Side-chain requirements for a nanobody against an SDR family oxidoreductase

The target is an NAD(P)-dependent oxidoreductase of the short-chain dehydrogenase/reductase (SDR) family from the Terrabacteria group, and the sequence used here may represent a single domain of it. The site combines helical surfaces with a strand and its adjoining loop, and presents both charged and hydrophobic side chains.

Target sequence: MVENKVVVITGASSGIGQATALRLAQGGAKVVLSARRVERLKEIVHQITEAGGSASYMGADATSMKDVQALADFAVHTYGTIDVWVNNAGLMPLSFLNTHI

The binder is a 126-residue nanobody that meets the site through its complementarity-determining loops, CDR1, CDR2 and CDR3.

Starting sequence: QVQLQESGGGLVQAGGSLTLSCAVSGLTFDGYDMGWFRQAPGKEREFVAAIDVADGTTYYTDSVKGRFTISRDNAKNTVFLQMNSLKPEDTAVYYCAALYPKPGVTKYRESDVAYWGQGTQVTVSS

Co-folded model of the target and the binder:
């Protein structure tokens, strides 16, 4: 049940990350896509929004606490909350998980 | 700590040119759109120009189109504003801004700004 949930997805420019973002947005989720390189992210977000979904993107290094915090701040700024964090990039600072979600 | 440091402001005659630059540190530059706002004496701060991080698309307020050019150098974490054909009406404090990316948006507002620079004065004399 993902309708109206705010979902952050790291590694979202990969094939699996992209497919996950598209499926969640189709289910009514508000998705925040992140990867190191943003060019593909802009294209994916455009595809989602053209289909009537809600999505935003921000470039971030998922191994950087600074970047992960900036991504969280962006998601909260954009959609007011974070309900789910999908760590598709493989790594995330453990201290962020313990203190923020 | 995030810092946006503007430089290149000053006094210039009408019809002249000036290049502003903004050195950015303490953030991941590739995570943000970048832009410039300005505040003329007695007026509210207004959007001037922005450049999209993903594809380099540029946006300008109408009064500067054709005269100002925004660019960014991701290797140097620097954003530039080339200002040509300057008019006395361009006199203002110019602020560099790191912007939250917004898909499908062609207008940036102060609420879109994640971080502000300190500002640099541009004065255009007639």
């Amino acid at each position: 049940m993902v309708e109206n949930k705010v979902v952050v997805i790291t590694g979202a420019s990969s094939g699996i990350g992209q497919a996950t973002a598209l499926r969640l947005a189709q289910g009514g989720a508000k998705v925040v896509l992140s990867a190191r390189r943003v060019e593909r992210l802009k294209e994916i977000v455009h595809q989602i929004t053209e289909a009537g979904g809600s999505a935003s993107y921000m470039g971030a290094d998922a191994t950087s606490m600074k970047d992960v915090q900036a991504l969280a701040d962006f998601a909260v700024h954009t959609y007011g909350t974070i309900d789910v964090w999908v760590n598709n990039a493989g790594l995330m600072p453990l201290s962020f998980l313990n203190t923020h979600i | 700590q995030v810092q946006l440091q503007e430089s290149g402001g000053g006094l210039v005659q009408a019809g002249g040119s000036l290049t502003l630059s903004c050195a950015v540190s303490g953030l991941t530059f590739d995570g943000y759109d970048m832009g410039w706002f300005r505040q003329a004496p007695g007026k509210e701060r207004e959007f001037v120009a922005a450049i999209d991080v993903a594809d380099g698309t540029t946006y300008y307020t109408d009064s500067v189109k054709g005269r100002f050019t925004i660019s960014r150098d991701n290797a140097k974490n620097t954003v530039f504003l080339q200002m040509n054909s300057l008019k006395p009406e361009d006199t203002a404090v110019y602020y560099c801004a790191a912007l939250y990316p917004k898909p499908g948006v062609t207008k940036y507002r102060e609420s879109d700004v994640a971080y502000w620079g300190q500002g640099t004065q541009v004065t255009v004399s007639s």

Residues are numbered sequentially along each chain, without an antibody numbering scheme. Each mutant is made from, and compared with, the best design so far, called the incumbent. All structures and effects are computed, and none has been confirmed by experiment.

1. Predicted affinity following the change of Y to N at position 100 turns out far lower. In the incumbent, this CDR3 tyrosine rests against F74 and H77 on a target helix, whereas the mutant cannot be placed reliably on the target. A small polar amide probably cannot replace the broad surface that the ring offers these aromatic neighbours.

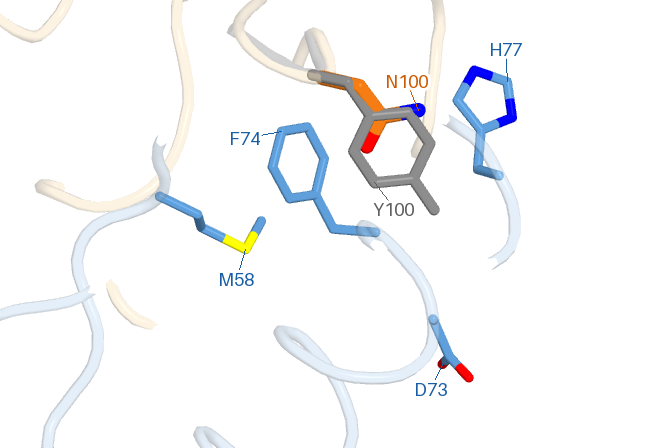
Y to N at position 100, with the mutant laid onto the earlier design's pose, showing the old side chain in gray, the new in orange and target M58, D73, F74 and H77 in blue. Dashes in these pictures mark polar contacts in a single prediction; the text follows the consensus of the predictions, so the two can differ.

2. Applied to the incumbent, G to P at position 26 is predicted to disfavor binding. The CDR1 glycine only grazes target K66, and proline finds no lasting contact. Binder T28 also loses its hydrogen bond to target D67, and binder V53 its contact with target V38, suggesting that proline's restricted backbone shifts how the loops sit.

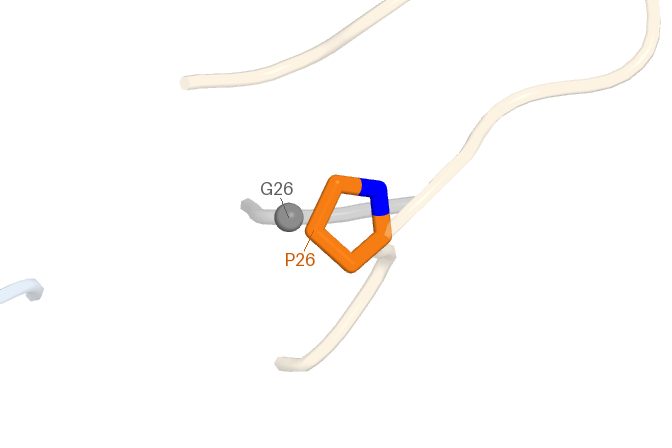
G to P at position 26, with no target residue near enough to be drawn.

3. With Y changed to F at position 100, modelled binding is weaker than for the incumbent. The ring still lies against target F74 and H77, and the backbone of binder G26 gains a hydrogen bond to target K66. The hydroxyl thus appears to matter, although the contacts do not show why.

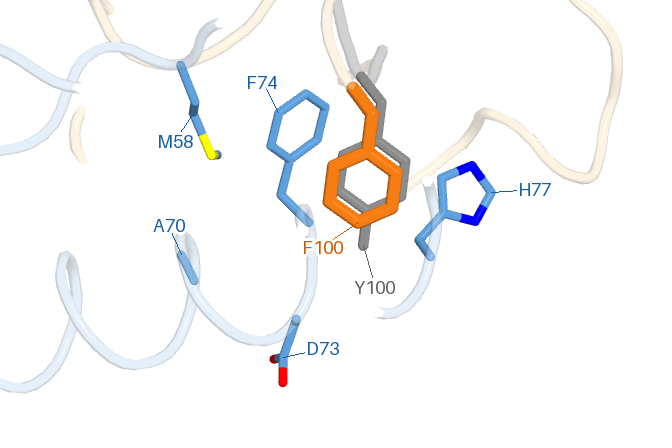
Y to F at position 100, beside target M58, A70, D73, F74 and H77.

4. The change of P to A at position 101 is a probable impairment, and a large one. The CDR3 proline touches both Y57 on the target's strand and F74 on its helix, while alanine reaches only Y57. The lost contact may account for the cost, together with the greater freedom of a loop no longer constrained by proline.

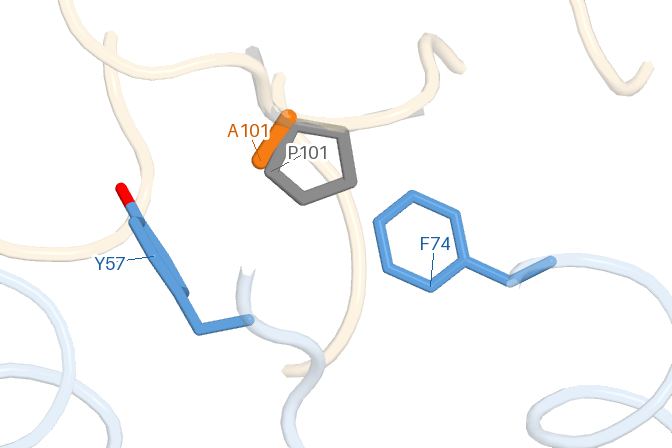
P to A at position 101, beside target Y57 and F74.

5. Computed affinity following Y to G at position 32 turns out far lower. This CDR1 tyrosine leans on M58 in the target's loop, and without its side chain no dependable binding arrangement emerges. Glycine presumably leaves the hydrophobic methionine uncovered and may also loosen CDR1.

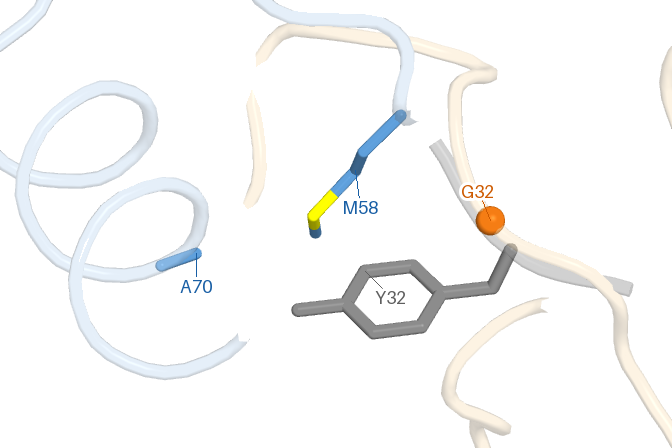
Y to G at position 32, beside target M58 and A70.

6. Applied to the incumbent, P to Y at position 103 favors binding in the prediction. Proline at this CDR3 position contacts target V45 and S56. Tyrosine gives up S56 but extends along the target helix over K42, V45, H46 and T49, and forms a hydrogen bond to H46. A large ring with a polar tip seems well suited to this partly polar surface. The mutant becomes the incumbent, and Y103 is carried forward.

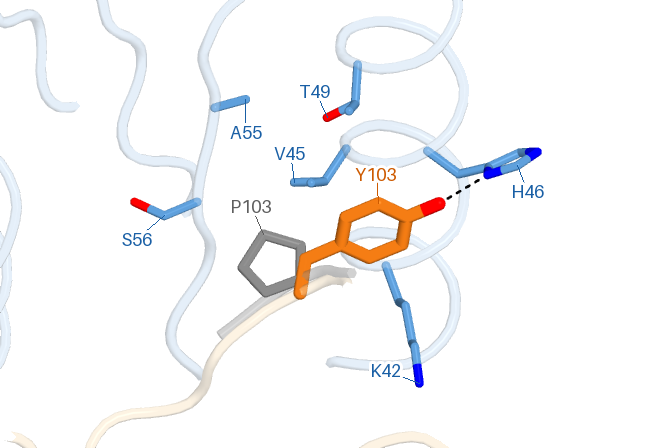
P to Y at position 103, beside target K42, V45, H46, T49 and S56.

7. With R changed to S at position 109, expected binding is about the same as for the incumbent. Neither residue at this CDR3 position makes a persistent contact with the target, which probably explains why removing the charge matters little. The change is not kept.

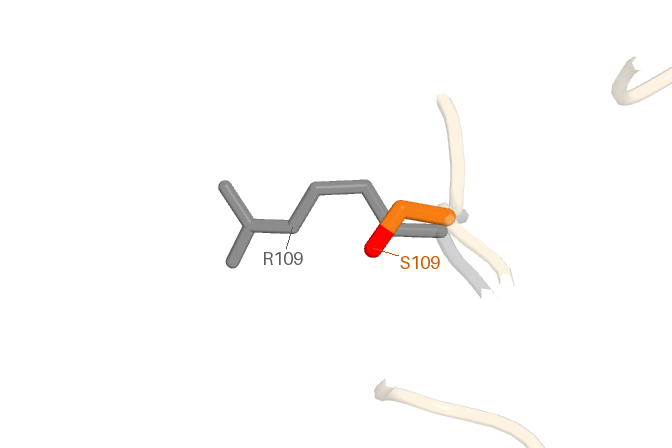
R to S at position 109, with no target residue close enough to appear.

8. For Y to V at position 32, the prediction is a large impairment. Valine only brushes target M58, which tyrosine covers. New hydrogen bonds join the backbone of binder T28 to target D67, and that of binder G31 to the backbone of target G59, but packing is lost between T28 and D67 and between binder A54 and target Y57. Together with the glycine mutant, this suggests that position 32 needs enough bulk and reach to engage M58.

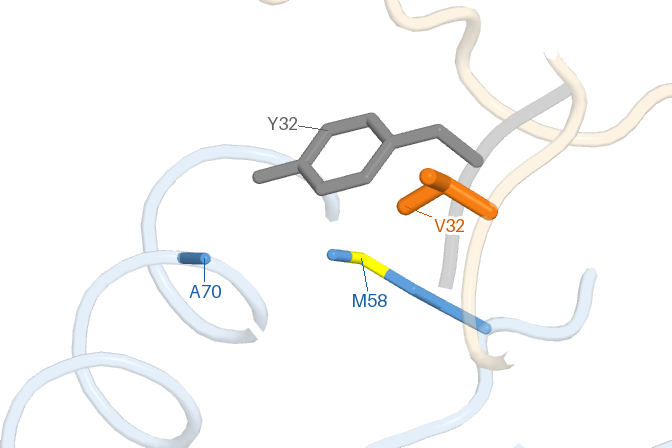
Y to V at position 32, beside target M58 and A70.

9. Predicted affinity following Y to F at position 100, now in the presence of binder Y103, turns out lower. Phenylalanine again keeps the contacts with target F74 and H77, so they leave the loss unexplained. The preference for tyrosine nevertheless holds in both backgrounds.

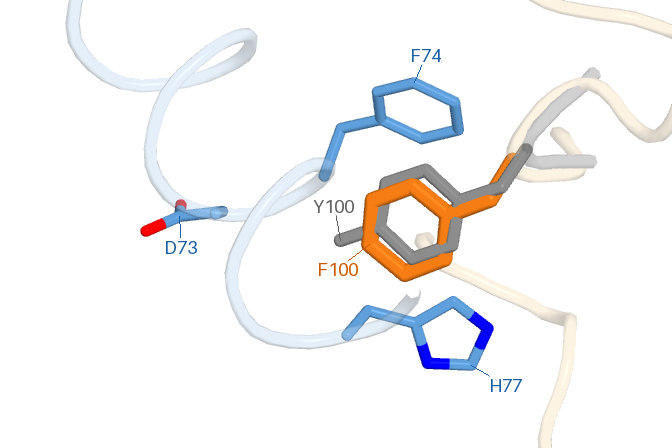
Y to F at position 100, beside target D73, F74 and H77.

10. Applied to the incumbent, T to A at position 28 is computed to disfavor binding. The CDR1 threonine sits against target D67 and hydrogen-bonds to it, whereas alanine makes only glancing contact with target K66 and D67. A hydroxyl is a good donor to a carboxylate, and its removal is the likely cause.

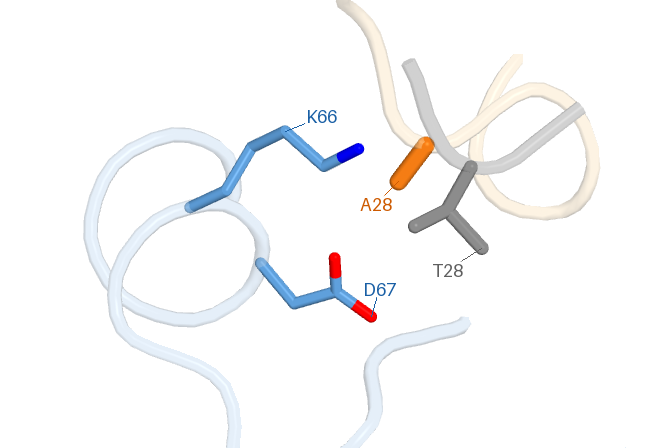
T to A at position 28, beside target K66 and D67.

11. With G changed to M at position 31, modelled binding is stronger than for the incumbent. The CDR1 glycine scarcely reaches target M58 and G59. Methionine settles against M58, G59 and A60 in the target's loop and D67 and A70 on the neighbouring helix, and binder P101 gains contact with M58. The flexible, nonpolar side chain appears to fill space left empty between loop and helix. This mutant, carrying M31 and Y103, becomes the incumbent.

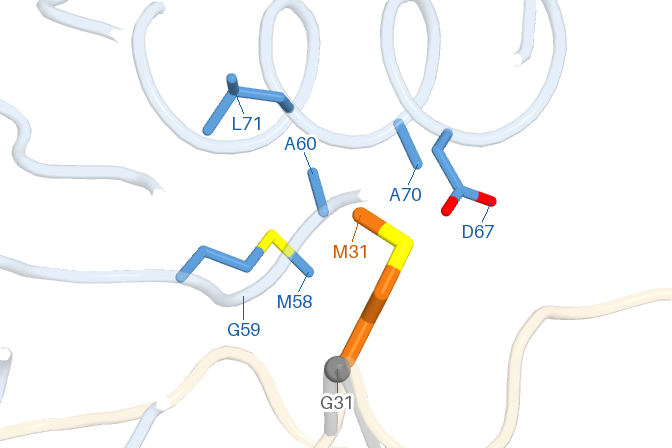
G to M at position 31, beside target M58, G59, A60, D67, A70 and L71.

12. The change of K to R at position 102 probably makes no difference to binding. The CDR3 lysine has only marginal contact with target Y57, and arginine has no stable partner on the target. Exchanging positive side chains at so peripheral a position would be expected to do little, and the incumbent stands.

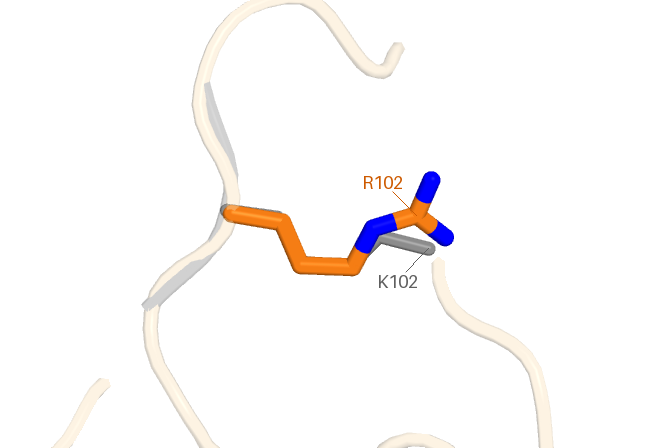
K to R at position 102, with no target residue within drawing distance.

13. Computed affinity following A to Y at position 54 turns out essentially unchanged. The CDR2 alanine nestles among target V38, K42 and Y57. Tyrosine keeps V38 and Y57 and trades K42 for target G59, hydrogen-bonding to its backbone. Elsewhere, binder Y100 gains contact with target D73, but binder M31 and Y32 lose their contacts with target G59 and M58, respectively, and the salt bridge from binder D52 to K42 breaks. Gains and losses plausibly cancel, and alanine is retained.

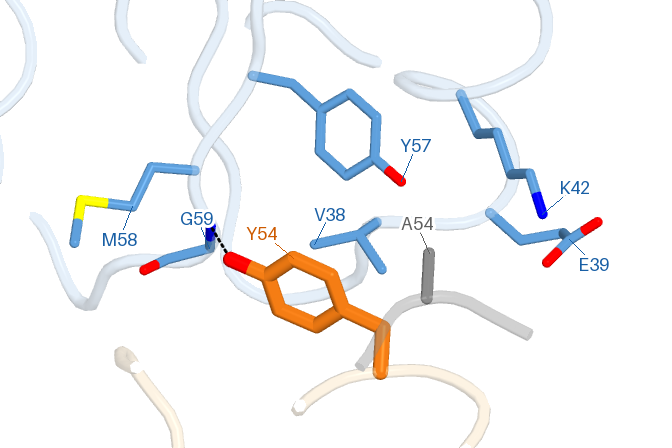
A to Y at position 54, beside target V38, K42, Y57, M58 and G59.

14. Applied to the incumbent, D to G at position 52 is expected to disfavor binding. The CDR2 aspartate forms a salt bridge with target K42, while glycine makes no sustained contact. The simplest reading is that pairing this lysine with a negative charge helps, even with binder D55 also available to it.

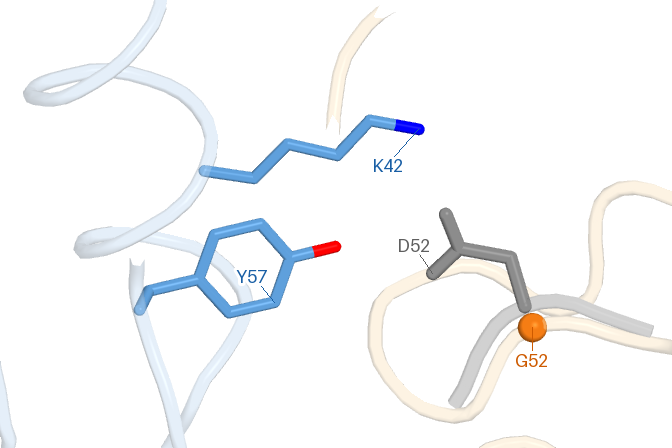
D to G at position 52, beside target K42 and Y57.

15. With Y changed to L at position 100, predicted binding is far weaker than for the incumbent. The tyrosine's fit against target F74 and H77 gives way to a complex of uncertain geometry. Leucine is hydrophobic but lacks a flat ring, so hydrophobicity alone seems insufficient here.

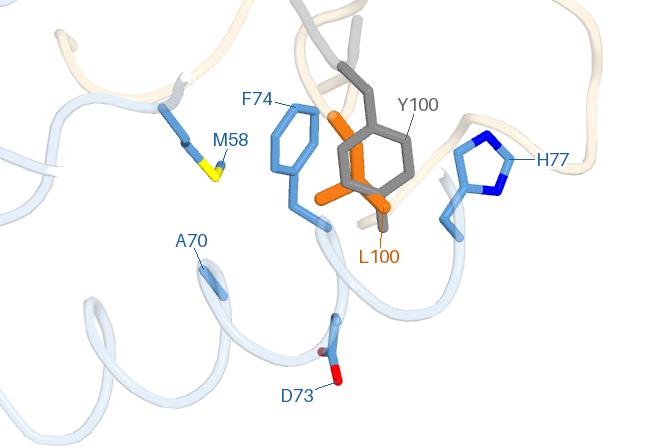
Y to L at position 100, beside target M58, A70, D73, F74 and H77.

16. For A to L at position 54, the likely result is a severe impairment. Leucine keeps target V38 and K42 but touches E39 in place of Y57. Binder D52 loses its salt bridge to K42, binder D55 its packing against that lysine, and binder P101 its contact with Y57. Neither size nor the broken salt bridge is a sufficient explanation, since the tolerated tyrosine is larger and also breaks it. The difference may be that tyrosine preserves contact with Y57 and adds a hydrogen bond, while branched leucine does neither.

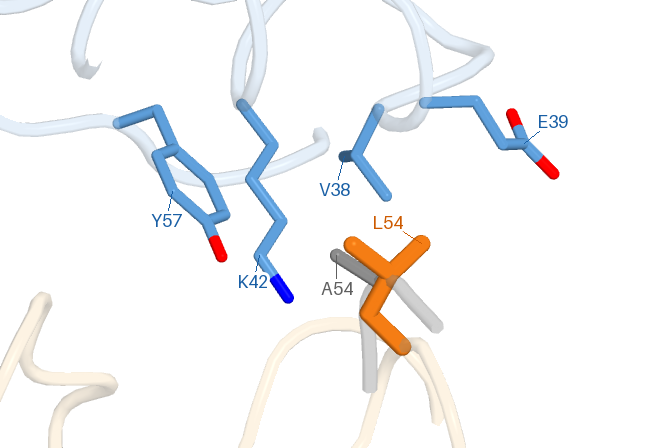
A to L at position 54, beside target V38, E39, K42 and Y57.

17. Modelled affinity following Y to H at position 100 turns out lower. Histidine preserves the contacts with target F74 and H77 and even adds a hydrogen bond to H77. Like phenylalanine, it costs less than the nonaromatic replacements. Its smaller, more polar ring may pack less effectively than tyrosine's, offsetting the new bond.

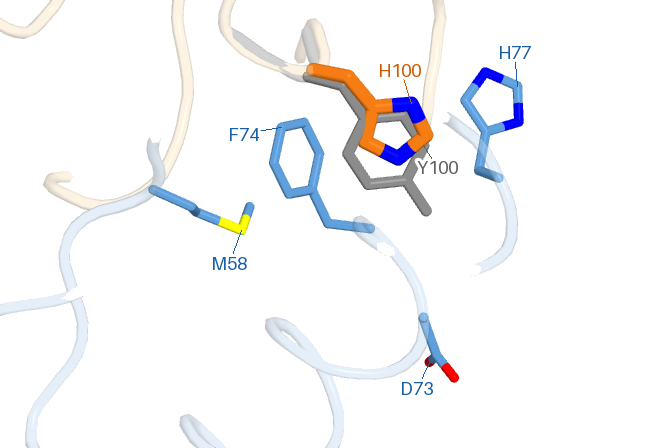
Y to H at position 100, beside target M58, D73, F74 and H77.

18. Applied to the incumbent, Y to K at position 100 is predicted to disfavor binding strongly. Without the ring against target F74 and H77, the nanobody has no well-defined placement. Flexible, charged lysine fares like asparagine and leucine, supporting the inference that this patch needs an aromatic partner.

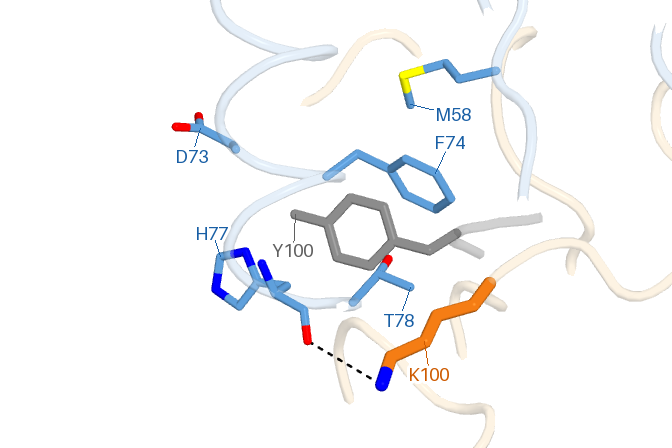
Y to K at position 100, beside target M58, D73, F74, H77 and T78.

The best design overall is mutant 11, which combines P to Y at position 103 with G to M at position 31. Its predicted binding is far better than that of the starting design, and its interface is modelled with confidence.

Final sequence: QVQLQESGGGLVQAGGSLTLSCAVSGLTFDMYDMGWFRQAPGKEREFVAAIDVADGTTYYTDSVKGRFTISRDNAKNTVFLQMNSLKPEDTAVYYCAALYPKYGVTKYRESDVAYWGQGTQVTVSS

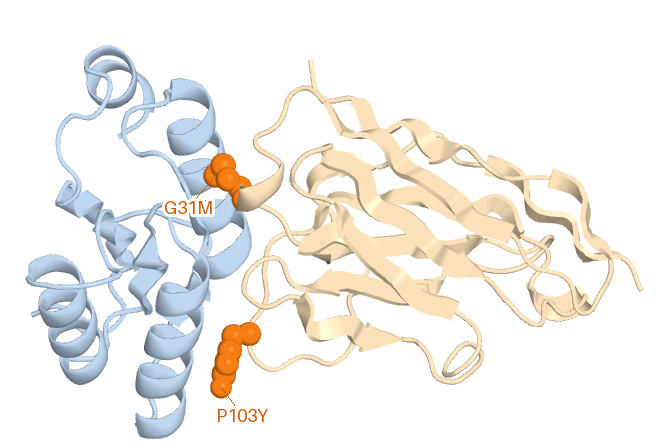
The whole final complex, with the target in pale blue, the binder in pale orange and the changed side chains, M31 and Y103, as orange spheres.

The predictions favor a binder that covers the target's aromatic and nonpolar surface closely. In CDR3, this means tyrosine at position 100 against target F74 and H77, proline at 101 against target Y57, M58 and F74, and tyrosine at 103 along the target helix from K42 to T49. In CDR1, it means a long nonpolar side chain such as methionine at 31, a large one such as tyrosine at 32 against target M58, and a hydrogen-bonding threonine at 28 for target D67. In CDR2, aspartate is favored at 52 opposite target K42, and position 54 accepts alanine or tyrosine. Binder D55 also pairs with K42, and the backbone of binder S111 hydrogen-bonds to target H77, although no mutant tests either position.

The predictions weigh most heavily against a nonaromatic residue at binder position 100, glycine or valine at 32, alanine at 101 and leucine at 54. They also disfavor phenylalanine or histidine at 100, proline at 26 and removal of the polar groups at 28 and 52, while the changes tried at 102 and 109 make little difference. An added hydrogen bond does not by itself bring a predicted gain: both improvements come from larger side chains that reach more of the target while leaving the main existing contacts in place.